Designing a minibinder against the quinol monooxygenase YgiN

An arginine projects from a strand of the target, the quinol monooxygenase YgiN from Rhodobacterales, beside a largely hydrophobic pocket between sheet and helices. All structures and binding changes here are computed, not measured in a laboratory.

Target sequence: MLIVTGIVEVNPDNLGPARAAAIKMMEETRKEAGCQVYEFSQLVEAPHRFRVYEEWDDAAALQAHGQTAHMAAFREALEDIGVISRAIEAIESGARKPL

Starting binder, 94 residues: NSPTSPFTKLFAAAIWTDLIFDKAYIPIEERLNRIVDLRNEHPEELGEDEFEELLLEILEEILEKAEERGESEDYLRNVRRYIRELREEIRRKR

The predicted pose of the binder on its target:
């Protein structure tokens, strides 16, 4: 199972559009086969910094995610919103146990 | 039909997730998608070692473009780290 997480920093003048784009992206991505979790959260100390947290069954599911129409739309929205910086990583998870 | 190693899959996934945030990288993303599709669908035509070399070329392309665009030093450092890590993996496997 793959975990994808990181911080995307957007133009702080465009938070409304950024939240709208993130909501639509979450709604569509959650319908994809192999998507277990897809979430955007704003940092409480810096609301223009969004943490993405994703869980994917495997790399094939993640690759298919990138070829979706909603991904193309999200990318266009991000160009208009403005991305200042990004730092995203993928993590291969071991066994999981609830606490 | 030889599966791609977990390390190489993780690397491709990390590279790909970074590219999706900026449409300036769409041509590079399209190339990455083509080599990943080829590796997955026709592994007899593109072996693991060849796939890793193509991923390295993709990373070097990303770095060149990122430098031209004046991306942040944090971003450039991260791309350089990926290049270093993949080169080490390739040498280890030879």
């Amino acid at each position: 199972m793959l975990i994808v997480t990181g911080i995307v920093e957007v133009n702080p003048d465009n938070l409304g559009p950024a939240r709208a784009a993130a909501i639509k992206m979450m709604e569509e991505t959650r319908k994809e086969a192999g998507c277990q979790v897809y979430e955007f959260s704003q940092l409480v100390e810096a609301p223009h910094r969004f943490r993405v947290y994703e869980e994917w069954d495997d790399a094939a599911a993640l690759q298919a995610h990138g070829q979706t129409a909603h991904m193309a739309a999200f990318r266009e929205a991000l160009e208009d919103i403005g991305v200042i910086s990004r730092a995203i990583e993928a993590i291969e998870s071991g066994a999981r146990k609830p606490l | 039909n030889s599966p791609t190693s977990p390390f190489t899959k993780l690397f491709a996934a990390a590279i790909w997730t970074d590219l999706i945030f900026d449409k300036a990288y769409i041509p590079i993303e399209e190339r990455l998608n083509r080599i990943v599709d080829l590796r997955n669908e026709h592994p007899e035509e593109l072996g693991e070692d060849e796939f890793e070399e193509l991923l390295l070329e993709i990373l070097e392309e990303i770095l060149e473009k990122a430098e031209e665009r004046g991306e942040s030093e944090d971003y450039l450092r991260n791309v350089r780290r990926y290049i270093r890590e993949l080169r080490e993996e390739i040498r280890r496997k030879r």

That arginine, R86, initially forms salt bridges with binder D18 and E71, while binder F21 occupies the pocket. Substitutions always refer to the binder, and each round begins from the best design so far.

Round 1. Assuming L19E/D22N/E71A/Y75F were built, would it outbind the starting design?

Result: Probably not; it is predicted to fall far short. No reliable pose emerges, so the new contacts are unknown. E71A removes a salt bridge to target R86 and Y75F removes a hydrogen-bonding hydroxyl beside it, which may loosen the hold on that arginine.

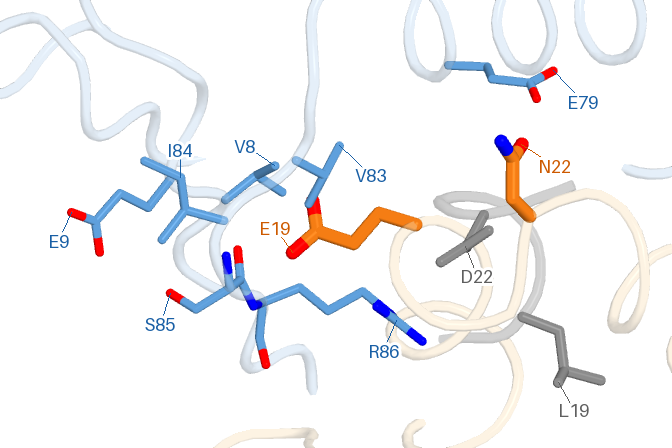
L19E and D22N overlaid on the earlier pose near target E79 and R86, with old side chains gray, new ones orange and target residues blue. Each close-up shows one of several predicted models, with close polar atoms joined by dashes; the description keeps to bonds found in a majority of the models.

Round 2. Does D18L/N78L sacrifice binding strength?

Result: No, predicted strength improves greatly, and both substitutions are kept. In helix 1, binder L18 gives up the salt bridge to target R86 but retains the backbone hydrogen bond. In helix 4, binder L78 gains contact with target E89. Nonpolar side chains may seat better along this strand, though neither earns the credit alone.

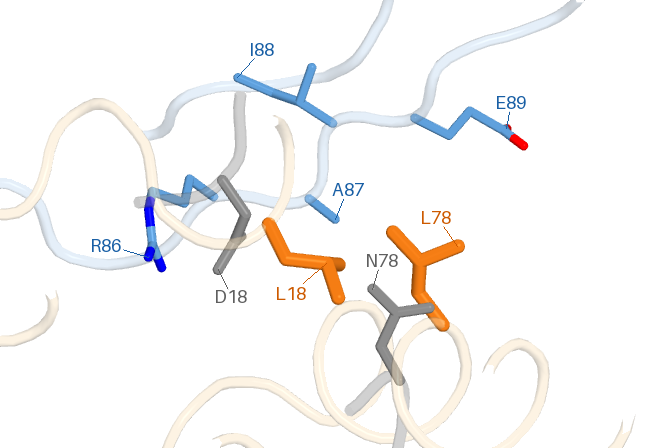
D18L and N78L beside target R86 to E89.

Round 3. If the best design so far acquires T17A/I20M, which way does binding move?

Result: Upward, the model predicts, and both are carried forward. Binder A17 loses threonine's hydrogen bond to the target I88 backbone and rests against I88 and E89. The flexible M20, in the binder's loop, takes over contact with target V4, suggesting that the smaller and longer side chains complement each other.

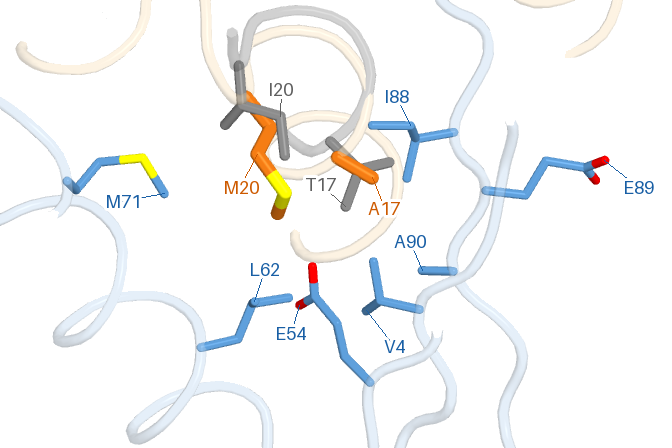
T17A and I20M near target V4, I88 and E89.

Round 4. Would a D22E/E71K variant beat the best design so far?

Result: Probably not; it is expected to fall short. The longer binder E22 preserves its salt bridge to target R86, but K71, in another binder loop, replaces an attraction to that arginine with a like charge. Repulsion is a plausible cause.

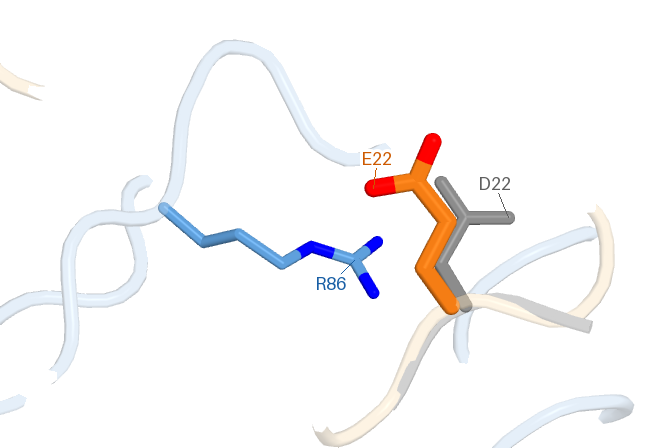
D22E beside target R86.

Round 5. Does L10A/D37L cost binding strength?

Result: Yes, predicted strength drops. Binder L10 lies across target A90, I91 and E92, whereas alanine reaches only E92. In helix 2, leucine cannot reproduce binder D37's hydrogen bond to target Q63. Either loss could matter.

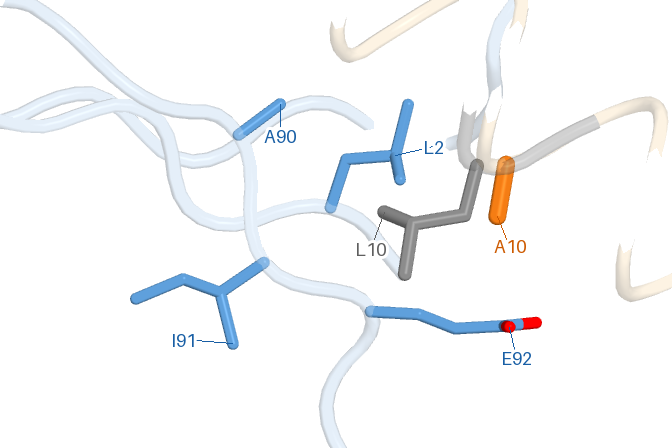
L10A near target A90, I91 and E92.

Round 6. Suppose A17L/F21W is added: where does binding go?

Result: Probably nowhere; the prediction stays flat and the pair is set aside. Binder L17 adds contact with target V4, L62 and A90, and W21 with target V52, but binder M20 loses its backbone hydrogen bond to target R86. The pocket seems to accept more bulk without rewarding it.

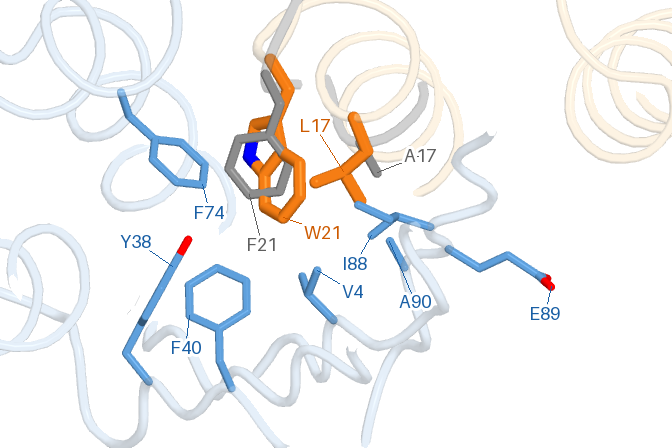
F21W and A17L among target V4, F40, F74 and I88.

Round 7. If built, would A14L/N33E bind better?

Result: Probably not; modelled binding is much weaker. Binder E33 trades a hydrogen bond with target Q63 for contact with Q67. Binder L14 presses on target A90 while binder L10 loses target A90 and I91, so the larger residue may wedge helix 1 away.

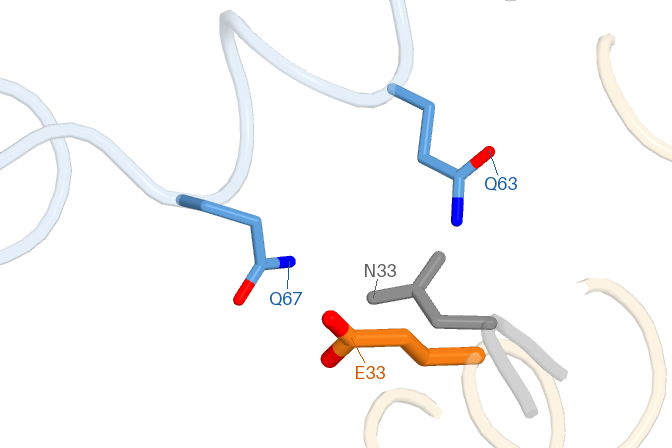
N33E near target Q63 and Q67.

Round 8. Is binding strength sacrificed with I26A/S72D?

Result: Yes, according to the prediction. Binder A26 no longer reaches target R75, and the loop residue D72 settles against target S85. Binder L18 and M20 also lose their backbone hydrogen bonds to target R86, hinting at a disturbed fit along the strand.

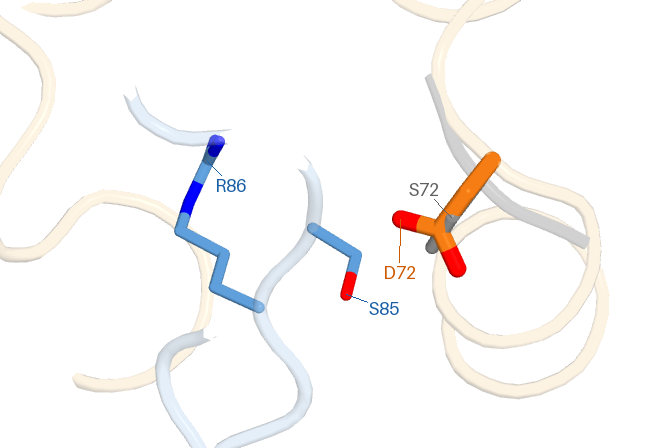
S72D beside target S85 and R86.

Round 9. In which direction would P6I/M20S/F21Y/L78Q move binding?

Result: Downward, as modelled. Binder I6 meets target E92, and Y21 hydrogen bonds to target Y38 and E54. However, serine abandons methionine's packing against target V4 and I88, and binder Q78 swaps contact with target E89 for a hydrogen bond to the I88 backbone. The new polar bonds apparently do not repay the lost packing.

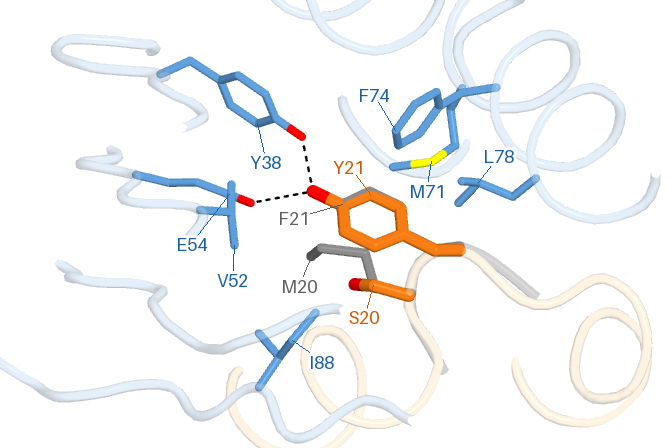
F21Y and M20S among target Y38, E54 and I88.

Round 10. Assuming Y75D/Y82N were made, would it surpass the best design so far?

Result: Probably not; a large loss is predicted. In helix 4, binder D75 hydrogen bonds to the backbone of target R86 and A87, and N82 has no stable partner. Binder L18 and M20 lose their backbone bonds to target R86, so the aspartate may compete for the strand.

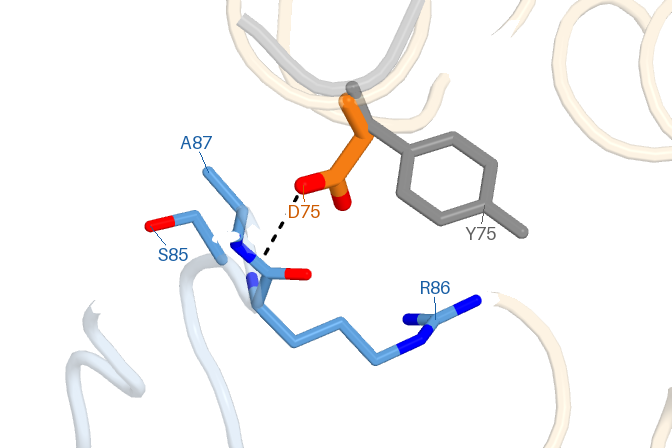
Y75D beside target S85, R86 and A87.

Round 11. Does W16F/D22S/I26A/E29D give up binding strength?

Result: No, predicted strength is preserved, though the set is not adopted. Binder F16 keeps only target Q63, S22 and D29 forfeit salt bridges to target R86 and R75, and A26 leaves that second arginine. New contacts from binder L19 to target R75, and binder M20 to target L62 and H65, may compensate.

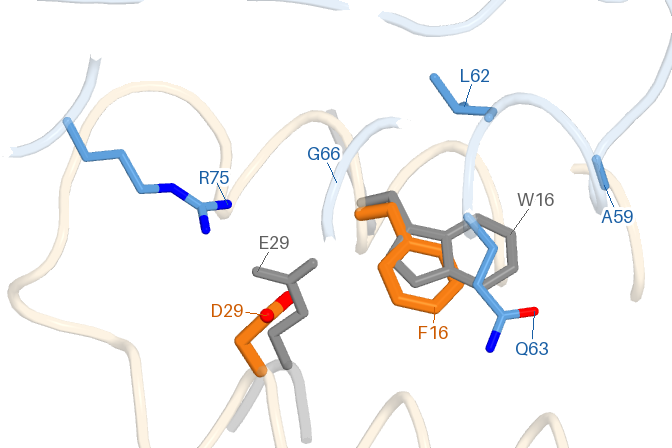
W16F and E29D near target L62, Q63 and R75.

Round 12. With A13E/L18V/Y25L/R81S in place, which way would binding shift?

Result: Downward, by prediction. Binder E13 brings negative charge close to target E92, and S81 loses a salt bridge to target E89. Binder V18 and L25 both let go of target R86. Repulsion and lost contacts could each contribute.

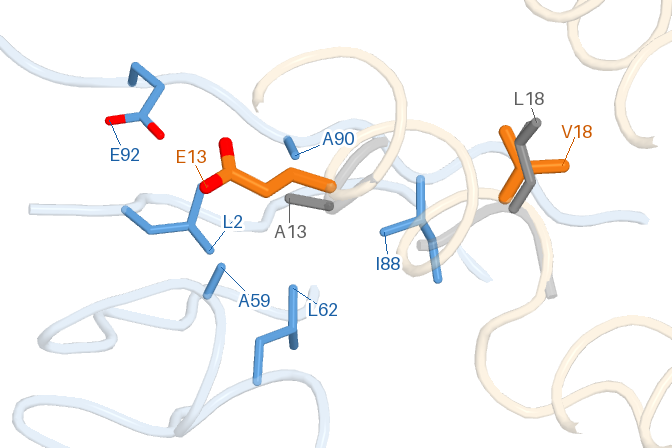
A13E and L18V near target L2, I88 and E92.

Round 13. Would A17L/I26V/N33A/Y82M, once built, bind more tightly?

Result: Probably not; computed binding falls short. Binder L17 reaches target V4, but V26 leaves target R75, A33 loses the hydrogen bond to target Q63, and M82 makes no lasting contact. The whole pose shifts, making blame hard to assign.

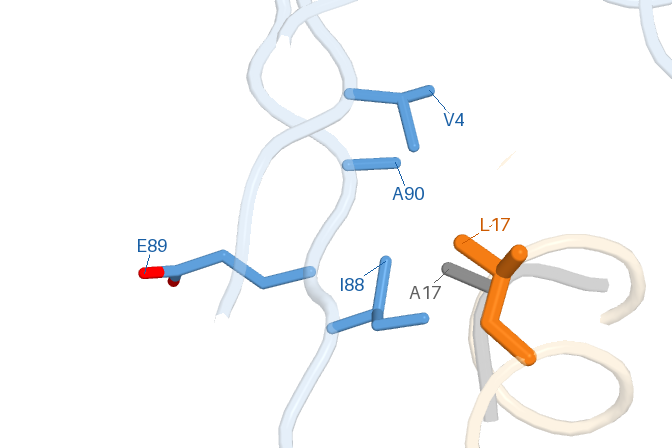
A17L near target V4, I88 and E89.

Round 14. Does A13Q/A14L/F21Y/Y75M sacrifice binding strength?

Result: Yes, the predicted loss is large. Binder Q13 adds target A59, Y21 hydrogen bonds to target Y38 and E54 but leaves V8 and F40, and M75 stays against target R86. As in round 7, binder L14 meets target A90 while binder L10 withdraws from it, strengthening the suspicion of crowding.

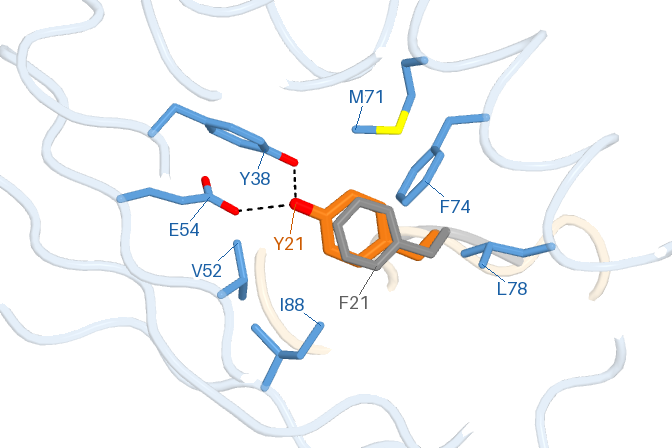
F21Y among target Y38, E54 and F74.

Round 15. If the best design so far takes on W16L/E29Q, where does binding move?

Result: Probably nowhere; modelled binding is level, and neither is kept. Binder L16 still touches target L62 and Q63. Binder Q29 replaces the salt bridge to target R75 with hydrogen bonds to R75 and the G66 backbone, so a neutral polar group may suffice here.

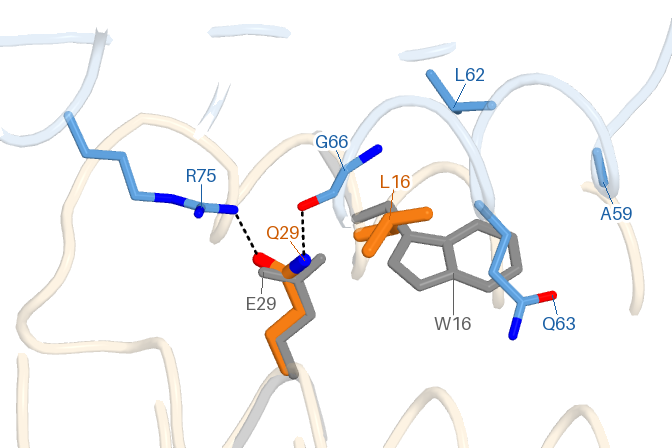
W16L and E29Q near target L62, Q63, G66 and R75.

Round 16. Assuming D22E/E29Q/D37N/S72V were built, would it come out ahead?

Result: Probably not; it is predicted to trail badly. Binder E22 and Q29 still engage target R86 and R75, but N37 loses target Q63 and V72 has no stable contact. Binder L10 and A13 also lose contacts with the target's sheet. The local changes do not clearly explain so large a drop.

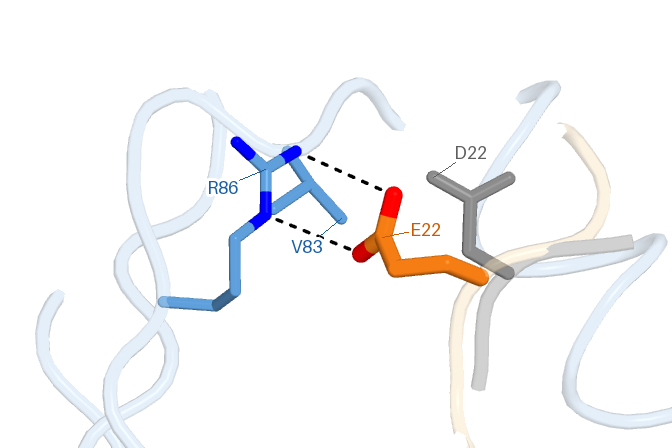
D22E near target V83 and R86.

Round 17. Does F11M/I26V/L38K/I58L cost binding strength?

Result: No, predicted strength improves, and the set is kept. Binder V26 rests against target R75 just as isoleucine does, while binder positions 11, 38 and 58, in helices 1 to 3, have no lasting target contact before or after. The contacts do not explain the gain.

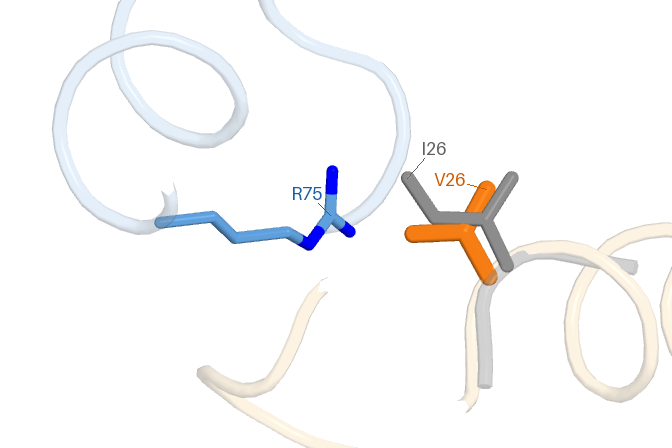
I26V beside target R75.

Round 18. Suppose A17T/M20I/L54E/L78N is introduced: which way does binding go?

Result: Downward, the model expects. Binder T17 regains its hydrogen bond to the target I88 backbone, but I20 touches target I88 instead of V4 and lacks methionine's backbone bond to R86. Binder N78 loses target A87 and E89, and binder E54 stays off the interface. Undoing these earlier substitutions seems to weaken the fit along the strand.

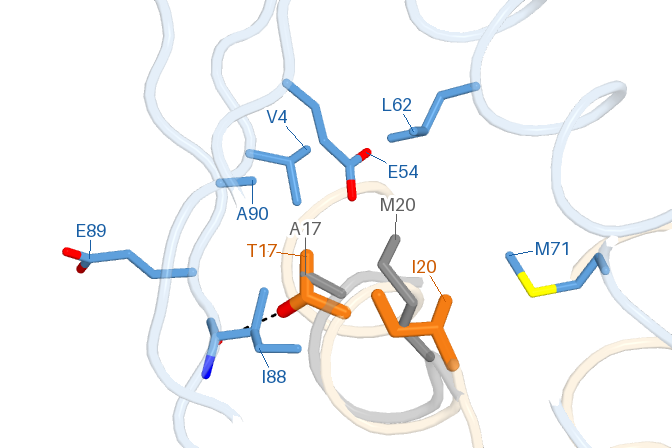
A17T and M20I near target V4, I88 and E89.

Round 19. Would an A17T/L18D variant beat the best design so far?

Result: Probably not; predicted binding is far weaker. Binder T17 exchanges target I88 and E89 for V4. Binder D18 keeps its backbone bond to target R86 without recovering the original salt bridge, and binder M20 loses its own bond there. An unpaired carboxylate at the interface may be costly.

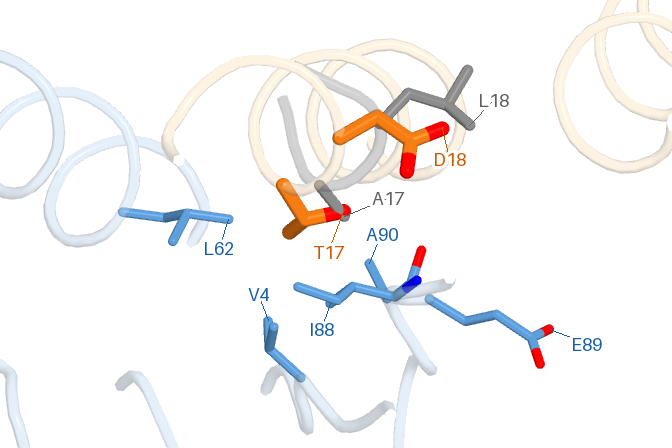
A17T and L18D near target V4, I88 and E89.

The best design overall comes from round 17. It carries F11M/T17A/D18L/I20M/I26V/L38K/I58L/N78L, has a confidently modelled interface, and is predicted to bind far better than the start.

Final sequence: NSPTSPFTKLMAAAIWALLMFDKAYVPIEERLNRIVDKRNEHPEELGEDEFEELLLELLEEILEKAEERGESEDYLRLVRRYIRELREEIRRKR

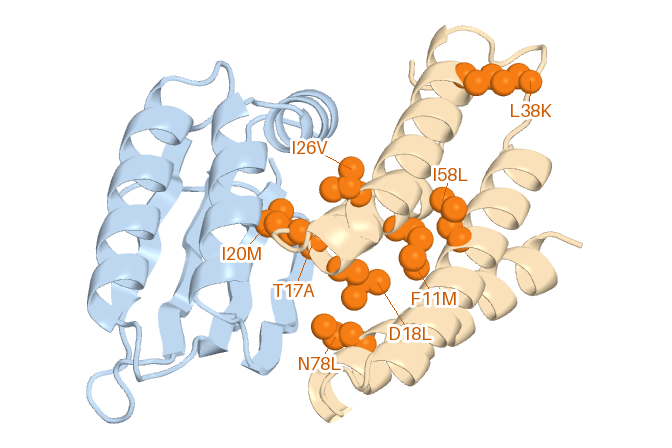
The final complex, with the target pale blue, the binder pale orange and side chains that differ from the start as orange spheres.

The predictions favor a hydrophobic center: an aromatic ring at binder position 21 among target V8, F40, F74 and I88, with a flexible methionine at 20 reaching target V4. Along the target strand from R86 to E92, they favor leucines at binder 10, 18 and 78, alanines at 13, 14 and 17, and backbone hydrogen bonds from 18 and 20 to the arginine.

Around that center, they favor complementary polar groups: binder E71 and Y75 at target R86, binder K23 at target E76 and E79, binder R81 at target E89, and binder N33 and D37 at target Q63. Binder positions 16, 22 and 29 appear more forgiving.

Because substitutions always come in groups here, each preference is an inference. The predictions argue against bulk at binder 14, aspartate at binder 18 or 75, like charges near target R86 or E92, and trading nonpolar packing for extra hydrogen bonds.